# Redesigning an antibody Fv against a 4'-phosphopantetheinyl transferase domain

The target was a 4'-phosphopantetheinyl transferase domain-containing protein from Cyanobacteriota.

Target sequence: MTDKSWKFYNPTSDRTLTLVEVDSLPAIDEERYFTLAERNSFERGERRLQHLGGRLAAKQSILSYMPELSHQDVEIRRLPCGAPAVAFSPRGQITAADVGFGEWLLSISHTSRYAAAWAIGKHN

Starting heavy and light chains, each numbered sequentially: VH: EVQLVESGGGLVQPGGSLRLSCAASGFTFSTRTIHWVRQAPGKGLEWVAYIIPLYGRTSYADSVKGRFTISADTSKNTAYLQMNSLRAEDTAVYYCARGGRPRSFDYWGQGTLVTVSS VL: DIQMTQSPSSLSASVGDRVTITCRASQSIGNSLAWYQQKPGKAPKLLIYSASSLYSGVPSRFSGSRSGTDFTLTISSLQPEDFATYYCQQFNSDTLLWTFGQGTKVEIK

In silico complex, binder last:
């Protein structure tokens, strides 16, 4: 990705875990990488970049399995209980179904330096 | 093994109705894309409709919008195509197909013939 | 919606020939193109997906390629079992619709 301004790493070969460098995020093109709903939901304050990074890490893990999709096709939501969940655009739903993904399990965490997300799509 | 079996084809008069069934086995039905594709005698393939049972997502070709309805019963692993207001140009073999590679159809049934004739 | 122009409509070839079939999309579809083989009285079989990816179990003499909106199916050395009708199929990610080309019948010369 020659036009990307932010950095991420996949420590495992299956790419279920993504780490995003929080310090690489201040210049991120939020309109490119987040849906309108995500942008409207971002908290203000000292942890804003960490929260952006966590969603971005989750989106990156999911997109690694479906390279036909863009960041606009994958939306990370917060359920009323506080847990993260994924919603797909209409073409994202089709692509996930075509490759056999049903439910997605997400976990998001962060430190001051890294935001991390673990994403597993359930086959079957 | 993945199997798709169509049934319900037959002879019907113009303006009539018919319901096709696609019985699926060998995969998780609810999470896959299921399609209907038809082929008039001696003609090419025409995509008709799809459903993703998990999402309840459907879409239709313009040629059948408003007349055909695709649905699914996950308890029976079966998709349906309800065809109303049938016309002579709807005469075709109707195939049920599964999405299993991005945006394409990897498994197909044997087809069921629908003939719309006075 | 996206029109697919498949050519030729038919061709005659001998066993061992290199055969090339083309599809042109009326607008960009990225790599959202598949190729199918159909024999008389049978359902189509998937050959190539995502423009150039060979489906499992398909012989390596089949290949697909893309140049812009032009897509090509190539059979490097035609075999007796390859006499069939071939279809391309596109997916429009904006309208969520699929369209097939009109088909190319490959006949024995």
């Amino acid at each position: 990705m020659t036009d990307k301004s932010w950095k991420f790493y996949n420590p495992t070969s299956d790419r279920t875990l993504t780490l995003v460098e929080v310090d690489s995020l201040p210049a991120i093109d939020e309109e490119r990488y987040f849906t309108l709903a995500e942008r409207n939901s971002f908290e203000r304050g000292e942890r804003r970049l960490q929260h952006l990074g966590g969603r971005l890490a989750a989106k990156q893990s999911i997109l690694s399995y479906m390279p036909e999709l863009s960041h606009q096709d994958v939306e990370i939501r917060r359920l009323p209980c506080g847990a993260p969940a994924v919603a797909f655009s209409p073409r994202g739903q089709i692509t996930a179904a075509d490759v056999g993904f049903g439910e997605w399990l997400l976990s998001i965490s962060h430190t001051s330096r890294y935001a991390a997300a673990w994403a597993i799509g359930k086959h079957n | 093994e993945v199997q798709l079996v169509e049934s319900g084809g037959g002879l019907v008069q113009p303006g009539g109705s018919l319901r096709l069934s696609c019985a699926a086995s060998g995969f998780t039905f609810s999470t896959r894309t299921i399609h209907w594709v038809r082929q008039a005698p001696g003609k090419g393939l025409e995509w008709v409709a799809y459903i993703i049972p998990l999402y309840g997502r459907t879409s239709y070709a313009d040629s059948v919008k408003g007349r055909f309805t695709i649905s699914a019963d996950t308890s029976k692993n079966t998709a349906y195509l309800q065809m109303n207001s049938l016309r002579a140009e709807d005469t075709a073999v109707y195939y049920c197909a599964r999405g299993g590679r991005p945006r394409s159809f990897d498994y197909w049934g044997q087809g069921t013939l629908v003939t719309v004739s006075s | 919606d996206i029109q697919m122009t498949q050519s030729p409509s038919s061709l005659s070839a001998s066993v061992g020939d290199r055969v090339t079939i083309t599809c042109r999309a009326s607008q960009s579809i990225g790599n959202s193109l598949a190729w199918y083989q159909q024999k008389p009285g049978k359902a189509p079989k998937l050959l190539i997906y995502s423009a150039s990816s060979l489906y499992s179990g398909v012989p390596s003499r089949f290949s697909g390629s893309r140049s812009g909106t032009d897509f090509t199916l190539t059979i490097s050395s035609l075999q007796p079992e390859d006499f069939a009708t071939y279809y391309c199929q596109q997916f429009n990610s904006d309208t969520l619709l699929w369209t097939f080309g009109q088909g190319t019948k490959v006949e024995i010369k």

Every structure and binding verdict here came from computation, and none was measured in an experiment.

1. For light F91->Y, the model expected binding to fall. The phenylalanine, in CDR-L3, had rested against I94 on a target helix, and the tyrosine version could not be placed on the target with confidence. The added hydroxyl may have been unwelcome in a greasy spot. The starting design remained the incumbent.

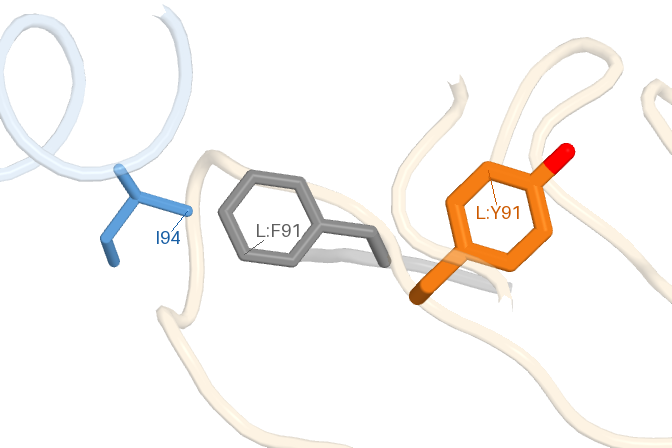
Light F91->Y beside target I94, with the old side chain in gray, the new one in orange and target residues in blue. These views use one predicted model apiece and draw its polar contacts as dashes; some don't hold up in repeat predictions, and the text doesn't count them.

2. Predicted binding improved after heavy L54->Y. The leucine in CDR-H2 had only grazed target G102, whereas the tyrosine settled against it. Glycine leaves the backbone of a strand exposed, and a flat ring plausibly covered that surface better. The gain came even though heavy T33 lost its hydrogen bond to target D98 and heavy P102 lost its packing against target E68 and V99. This design became the incumbent.

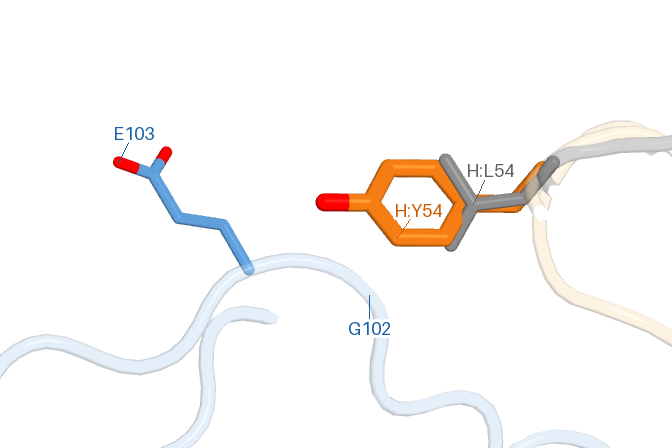
Heavy L54->Y with target G102 and E103.

3. Relative to the incumbent, heavy R101->Y made the modelled interaction neither stronger nor weaker. The CDR-H3 arginine had just brushed target D98. The tyrosine hydrogen-bonded to target E68 and lay against E68, T95, D98 and V99, so the contacts alone did not explain the tie. The swap was not kept.

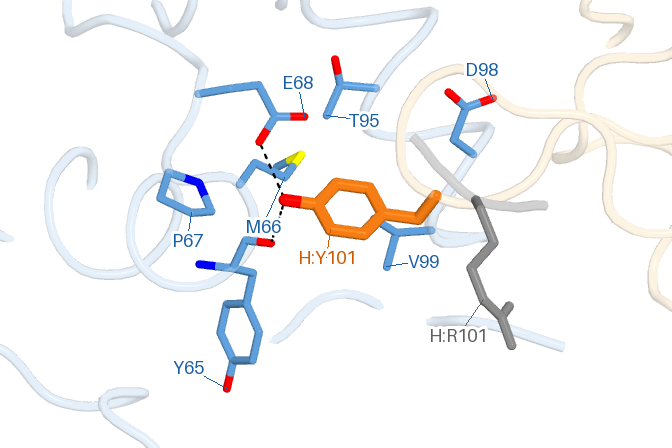
Heavy R101->Y with target residues including E68, T95, D98 and V99.

4. Heavy Y55->H appeared highly detrimental to predicted binding. The CDR-H2 tyrosine had leaned on target Q93, and with histidine no reliable arrangement of the complex emerged. A smaller, more polar ring probably could not supply the same packing surface. The tyrosine stayed.

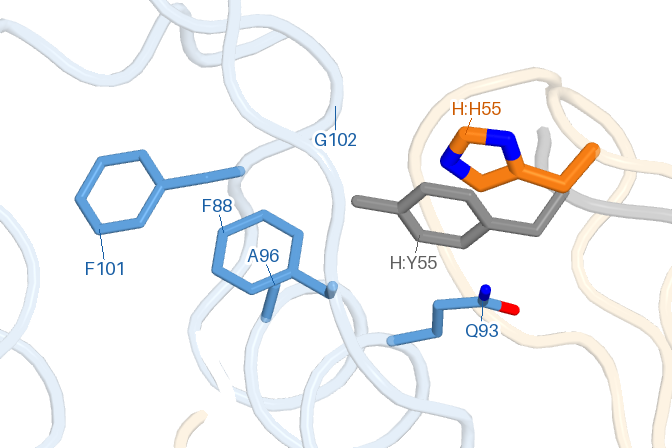
Heavy Y55->H with target F88, Q93, A96, F101 and G102.

5. The computed verdict on heavy T28->D: a probable wash. The CDR-H1 threonine had touched target N124 and hydrogen-bonded to its backbone, and aspartate likewise touched and bonded to that residue. Elsewhere, light D94 gained a salt bridge to target R91, while heavy R57 stopped packing against target Q93. Either small polar side chain seemed adequate at heavy 28, and the incumbent stood.

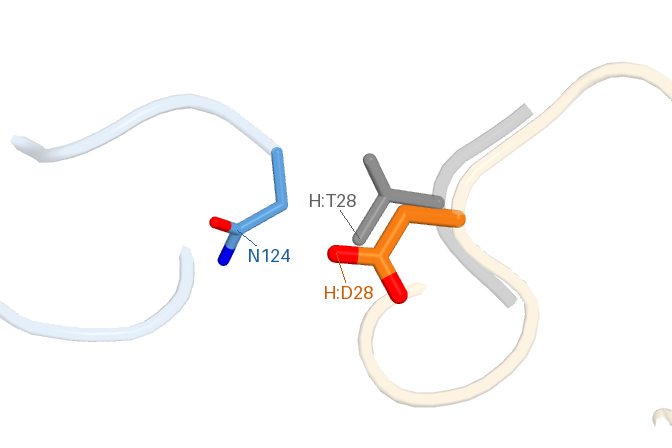
Heavy T28->D with target N124.

6. Incorporating heavy T33->S was predicted to boost affinity. In the incumbent, this CDR-H1 threonine made only glancing contact with target I94, A97 and D98, and serine made similarly faint contact with A97 and D98. Dropping a methyl group may have eased crowding beside the helix, but the contacts offered no clear explanation. The swap was carried forward alongside heavy Y54.

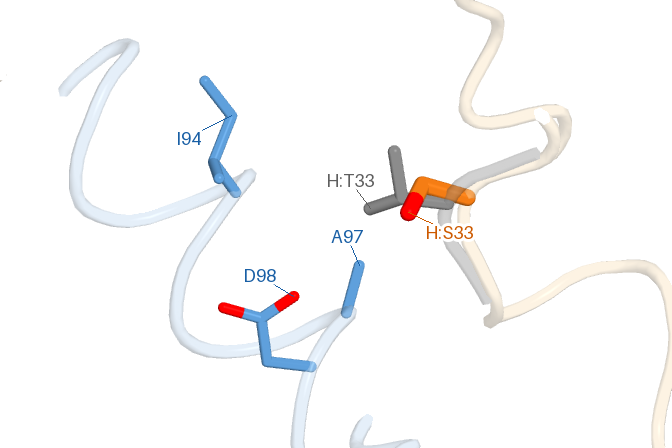
Heavy T33->S with target I94, A97 and D98.

7. For heavy Y55->R, the model expected binding to fall sharply. By now the tyrosine lay against target F88 as well as Q93, and the arginine design could not be confidently positioned. Arginine is large but also flexible and charged, which likely made it a poor substitute for a ring next to a phenylalanine. The incumbent was unchanged.

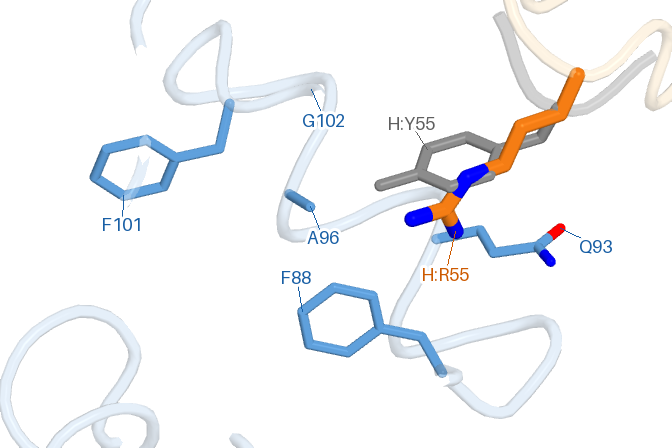
Heavy Y55->R, overlaid on the earlier design's pose, with target F88, Q93 and their neighbors.

8. Modelled binding deteriorated after light L96->E. The CDR-L3 leucine had spanned target P90, R91 and I94, but glutamate held on to I94 alone, and heavy R57 lost its hydrogen bond to target Q93. An acid near target R91 might look attractive, yet it formed no salt bridge. That arginine apparently served this position as a packing surface. The leucine was retained.

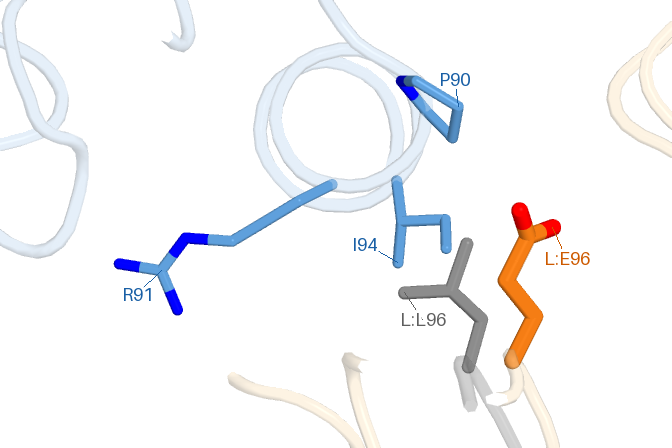
Light L96->E with target P90, R91 and I94.

9. Relative to the incumbent, heavy G100->E made the predicted interaction weaker. Both glycine and glutamate at this CDR-H3 position only skimmed target D98. New contacts did appear: heavy R32 hydrogen-bonded to the backbone of target A97, heavy R101 met target V99, and heavy R103 formed a salt bridge with target D98. The cost of putting a negative charge near D98, or of losing glycine's compactness and flexibility, may have outweighed them. The swap was dropped.

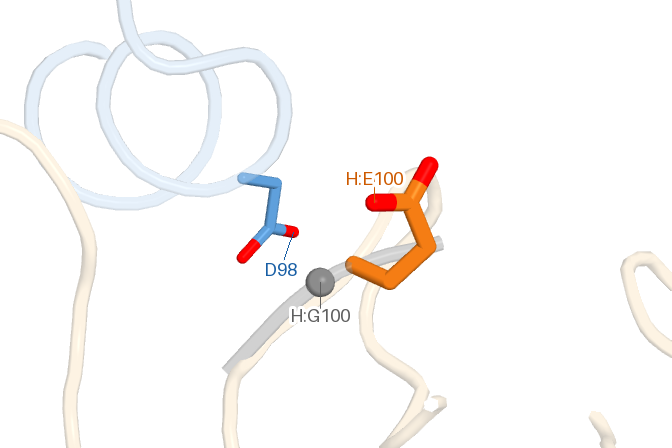
Heavy G100->E with target D98.

10. Light F91->D appeared severely detrimental to computed binding. It removed the ring that had covered target I94, and the model found no trustworthy placement for the result. A short, charged side chain is a poor partner for isoleucine. Since tyrosine had also fared worse, the position seemed to favor a wholly nonpolar group, and phenylalanine stayed.

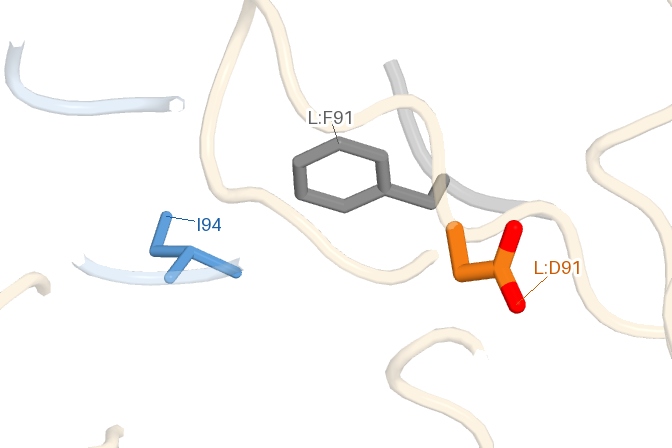
Light F91->D, overlaid on the earlier design's pose, with target I94.

11. The computed verdict on heavy Y55->G: probable impairment, and a large one. Without the ring that had pressed against target F88 and Q93, the position made no lasting contact, and the antibody shifted on the target. A new contact between heavy R101 and target V99 did not make up for it. Together with the histidine and arginine designs, this suggested that the tyrosine helped anchor the complex. The incumbent held.

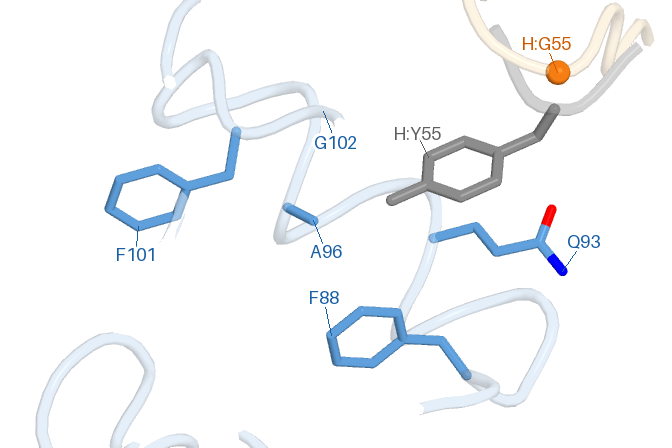
Heavy Y55->G with target F88, Q93, A96, F101 and G102.

12. Incorporating heavy R103->Y was expected to boost affinity. The CDR-H3 arginine had rested on target E68 and used its own backbone to hydrogen-bond to target D98. Tyrosine preserved those contacts, added packing against target I94 and T95, and hydrogen-bonded to T95. A ring with a polar tip probably suited this partly greasy, partly polar stretch of helix. Nearby, heavy S33 gained a hydrogen bond to target D98, heavy R101 bonded to D98 backbone to backbone, and heavy P102 regained target V99. Heavy T31 gave up its bond to the backbone of target G100 and its contact with target F101. This design took over as the incumbent.

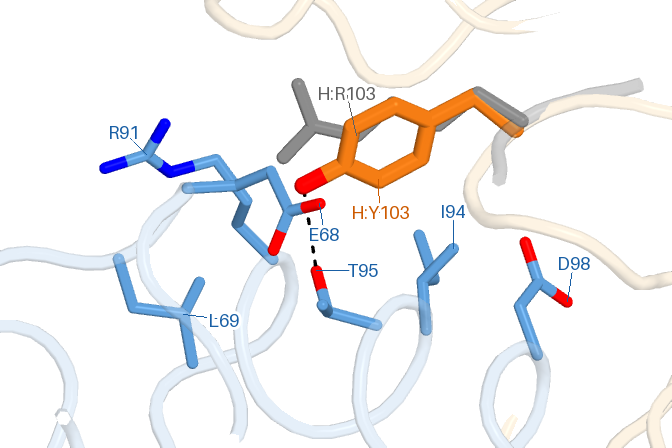
Heavy R103->Y with target residues including E68, I94, T95 and D98.

13. For heavy R57->T, the model expected binding to hold. The CDR-H2 arginine had touched target P90 and hydrogen-bonded to target Q93, and threonine kept only the bond. Heavy T31 and R32 formed new hydrogen bonds with target N124, while heavy R32 lost its bond to target D98, and heavy I52 and Y55 lost their packing against target A97 and F88, respectively. These changes seemed to balance out, and the arginine was left in place.

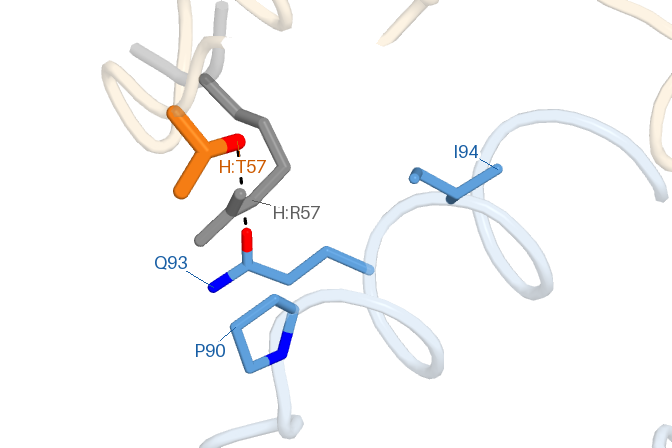
Heavy R57->T with target P90, Q93 and I94.

14. Predicted binding deteriorated greatly after light L96->D. Where leucine had covered target P90, R91 and I94, aspartate made no consistent contact. Light S93 picked up target R91, but heavy R57 lost its bond to target Q93 and heavy P102 lost target V99. As with glutamate, a charged group likely could not replace the hydrophobic packing, and the shorter acid did not even retain I94. The swap was discarded.

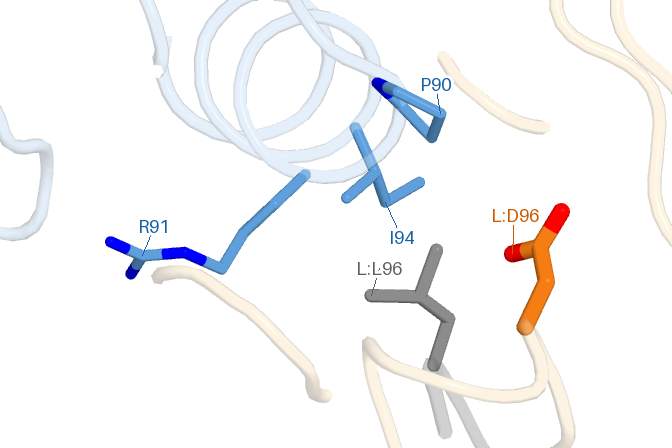
Light L96->D with target P90, R91 and I94.

15. Relative to the incumbent, heavy R101->H left the modelled interaction about as strong as before. Histidine made the same backbone-to-backbone hydrogen bond with target D98 that arginine had. Such a bond needs no particular side chain, and tyrosine had also tied here, so the residue's identity seemed to matter little. The incumbent stayed.

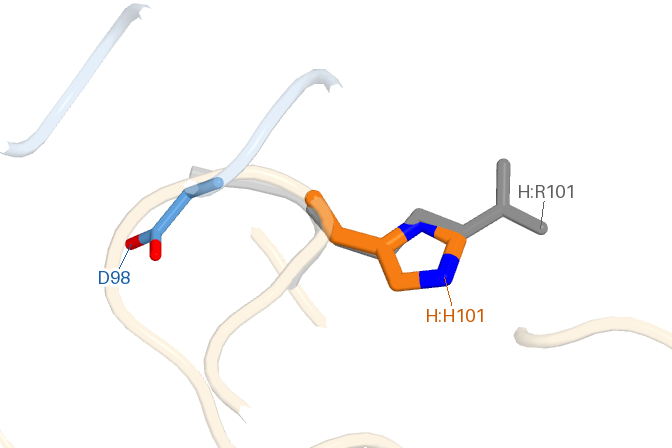
Heavy R101->H with target D98.

The best overall was design 12, which carried heavy T33->S + heavy L54->Y + heavy R103->Y. It was predicted to bind far better than the starting design, and its interface was modelled with confidence.

Final sequence: VH: EVQLVESGGGLVQPGGSLRLSCAASGFTFSTRSIHWVRQAPGKGLEWVAYIIPYYGRTSYADSVKGRFTISADTSKNTAYLQMNSLRAEDTAVYYCARGGRPYSFDYWGQGTLVTVSS VL: DIQMTQSPSSLSASVGDRVTITCRASQSIGNSLAWYQQKPGKAPKLLIYSASSLYSGVPSRFSGSRSGTDFTLTISSLQPEDFATYYCQQFNSDTLLWTFGQGTKVEIK

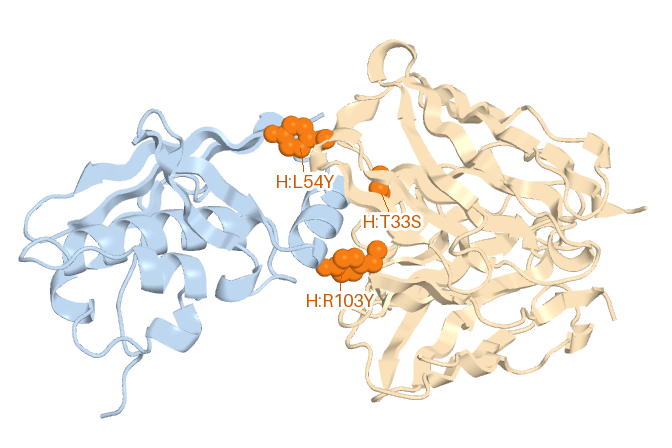
The whole final complex, with the target in pale blue, the binder in pale orange and the side chains that differ from the start as orange spheres.

The predictions favored a binder that surrounded target I94 with aromatic and hydrophobic side chains: light F91, L96 and W98, and heavy Y50, I52 and Y103. Where these were varied, phenylalanine did best at light 91, leucine at light 96 and tyrosine at heavy 103. The case for the others rested on contacts alone. Tyrosine was also preferred at heavy 54, against target G102, and especially at heavy 55, against target F88 and Q93.

Around target D98, the predictions favored small residues, with serine at heavy 33 and glycine at heavy 100. The best design held D98 through hydrogen bonds from heavy R32 and S33 and from the backbones of heavy R101 and Y103. Heavy 28, 57 and 101 tolerated the swaps tried but gained nothing from them.

The computed results argued against acids at light 91, light 96 and heavy 100, against even an added hydroxyl at light 91, and against giving up the tyrosine at heavy 55.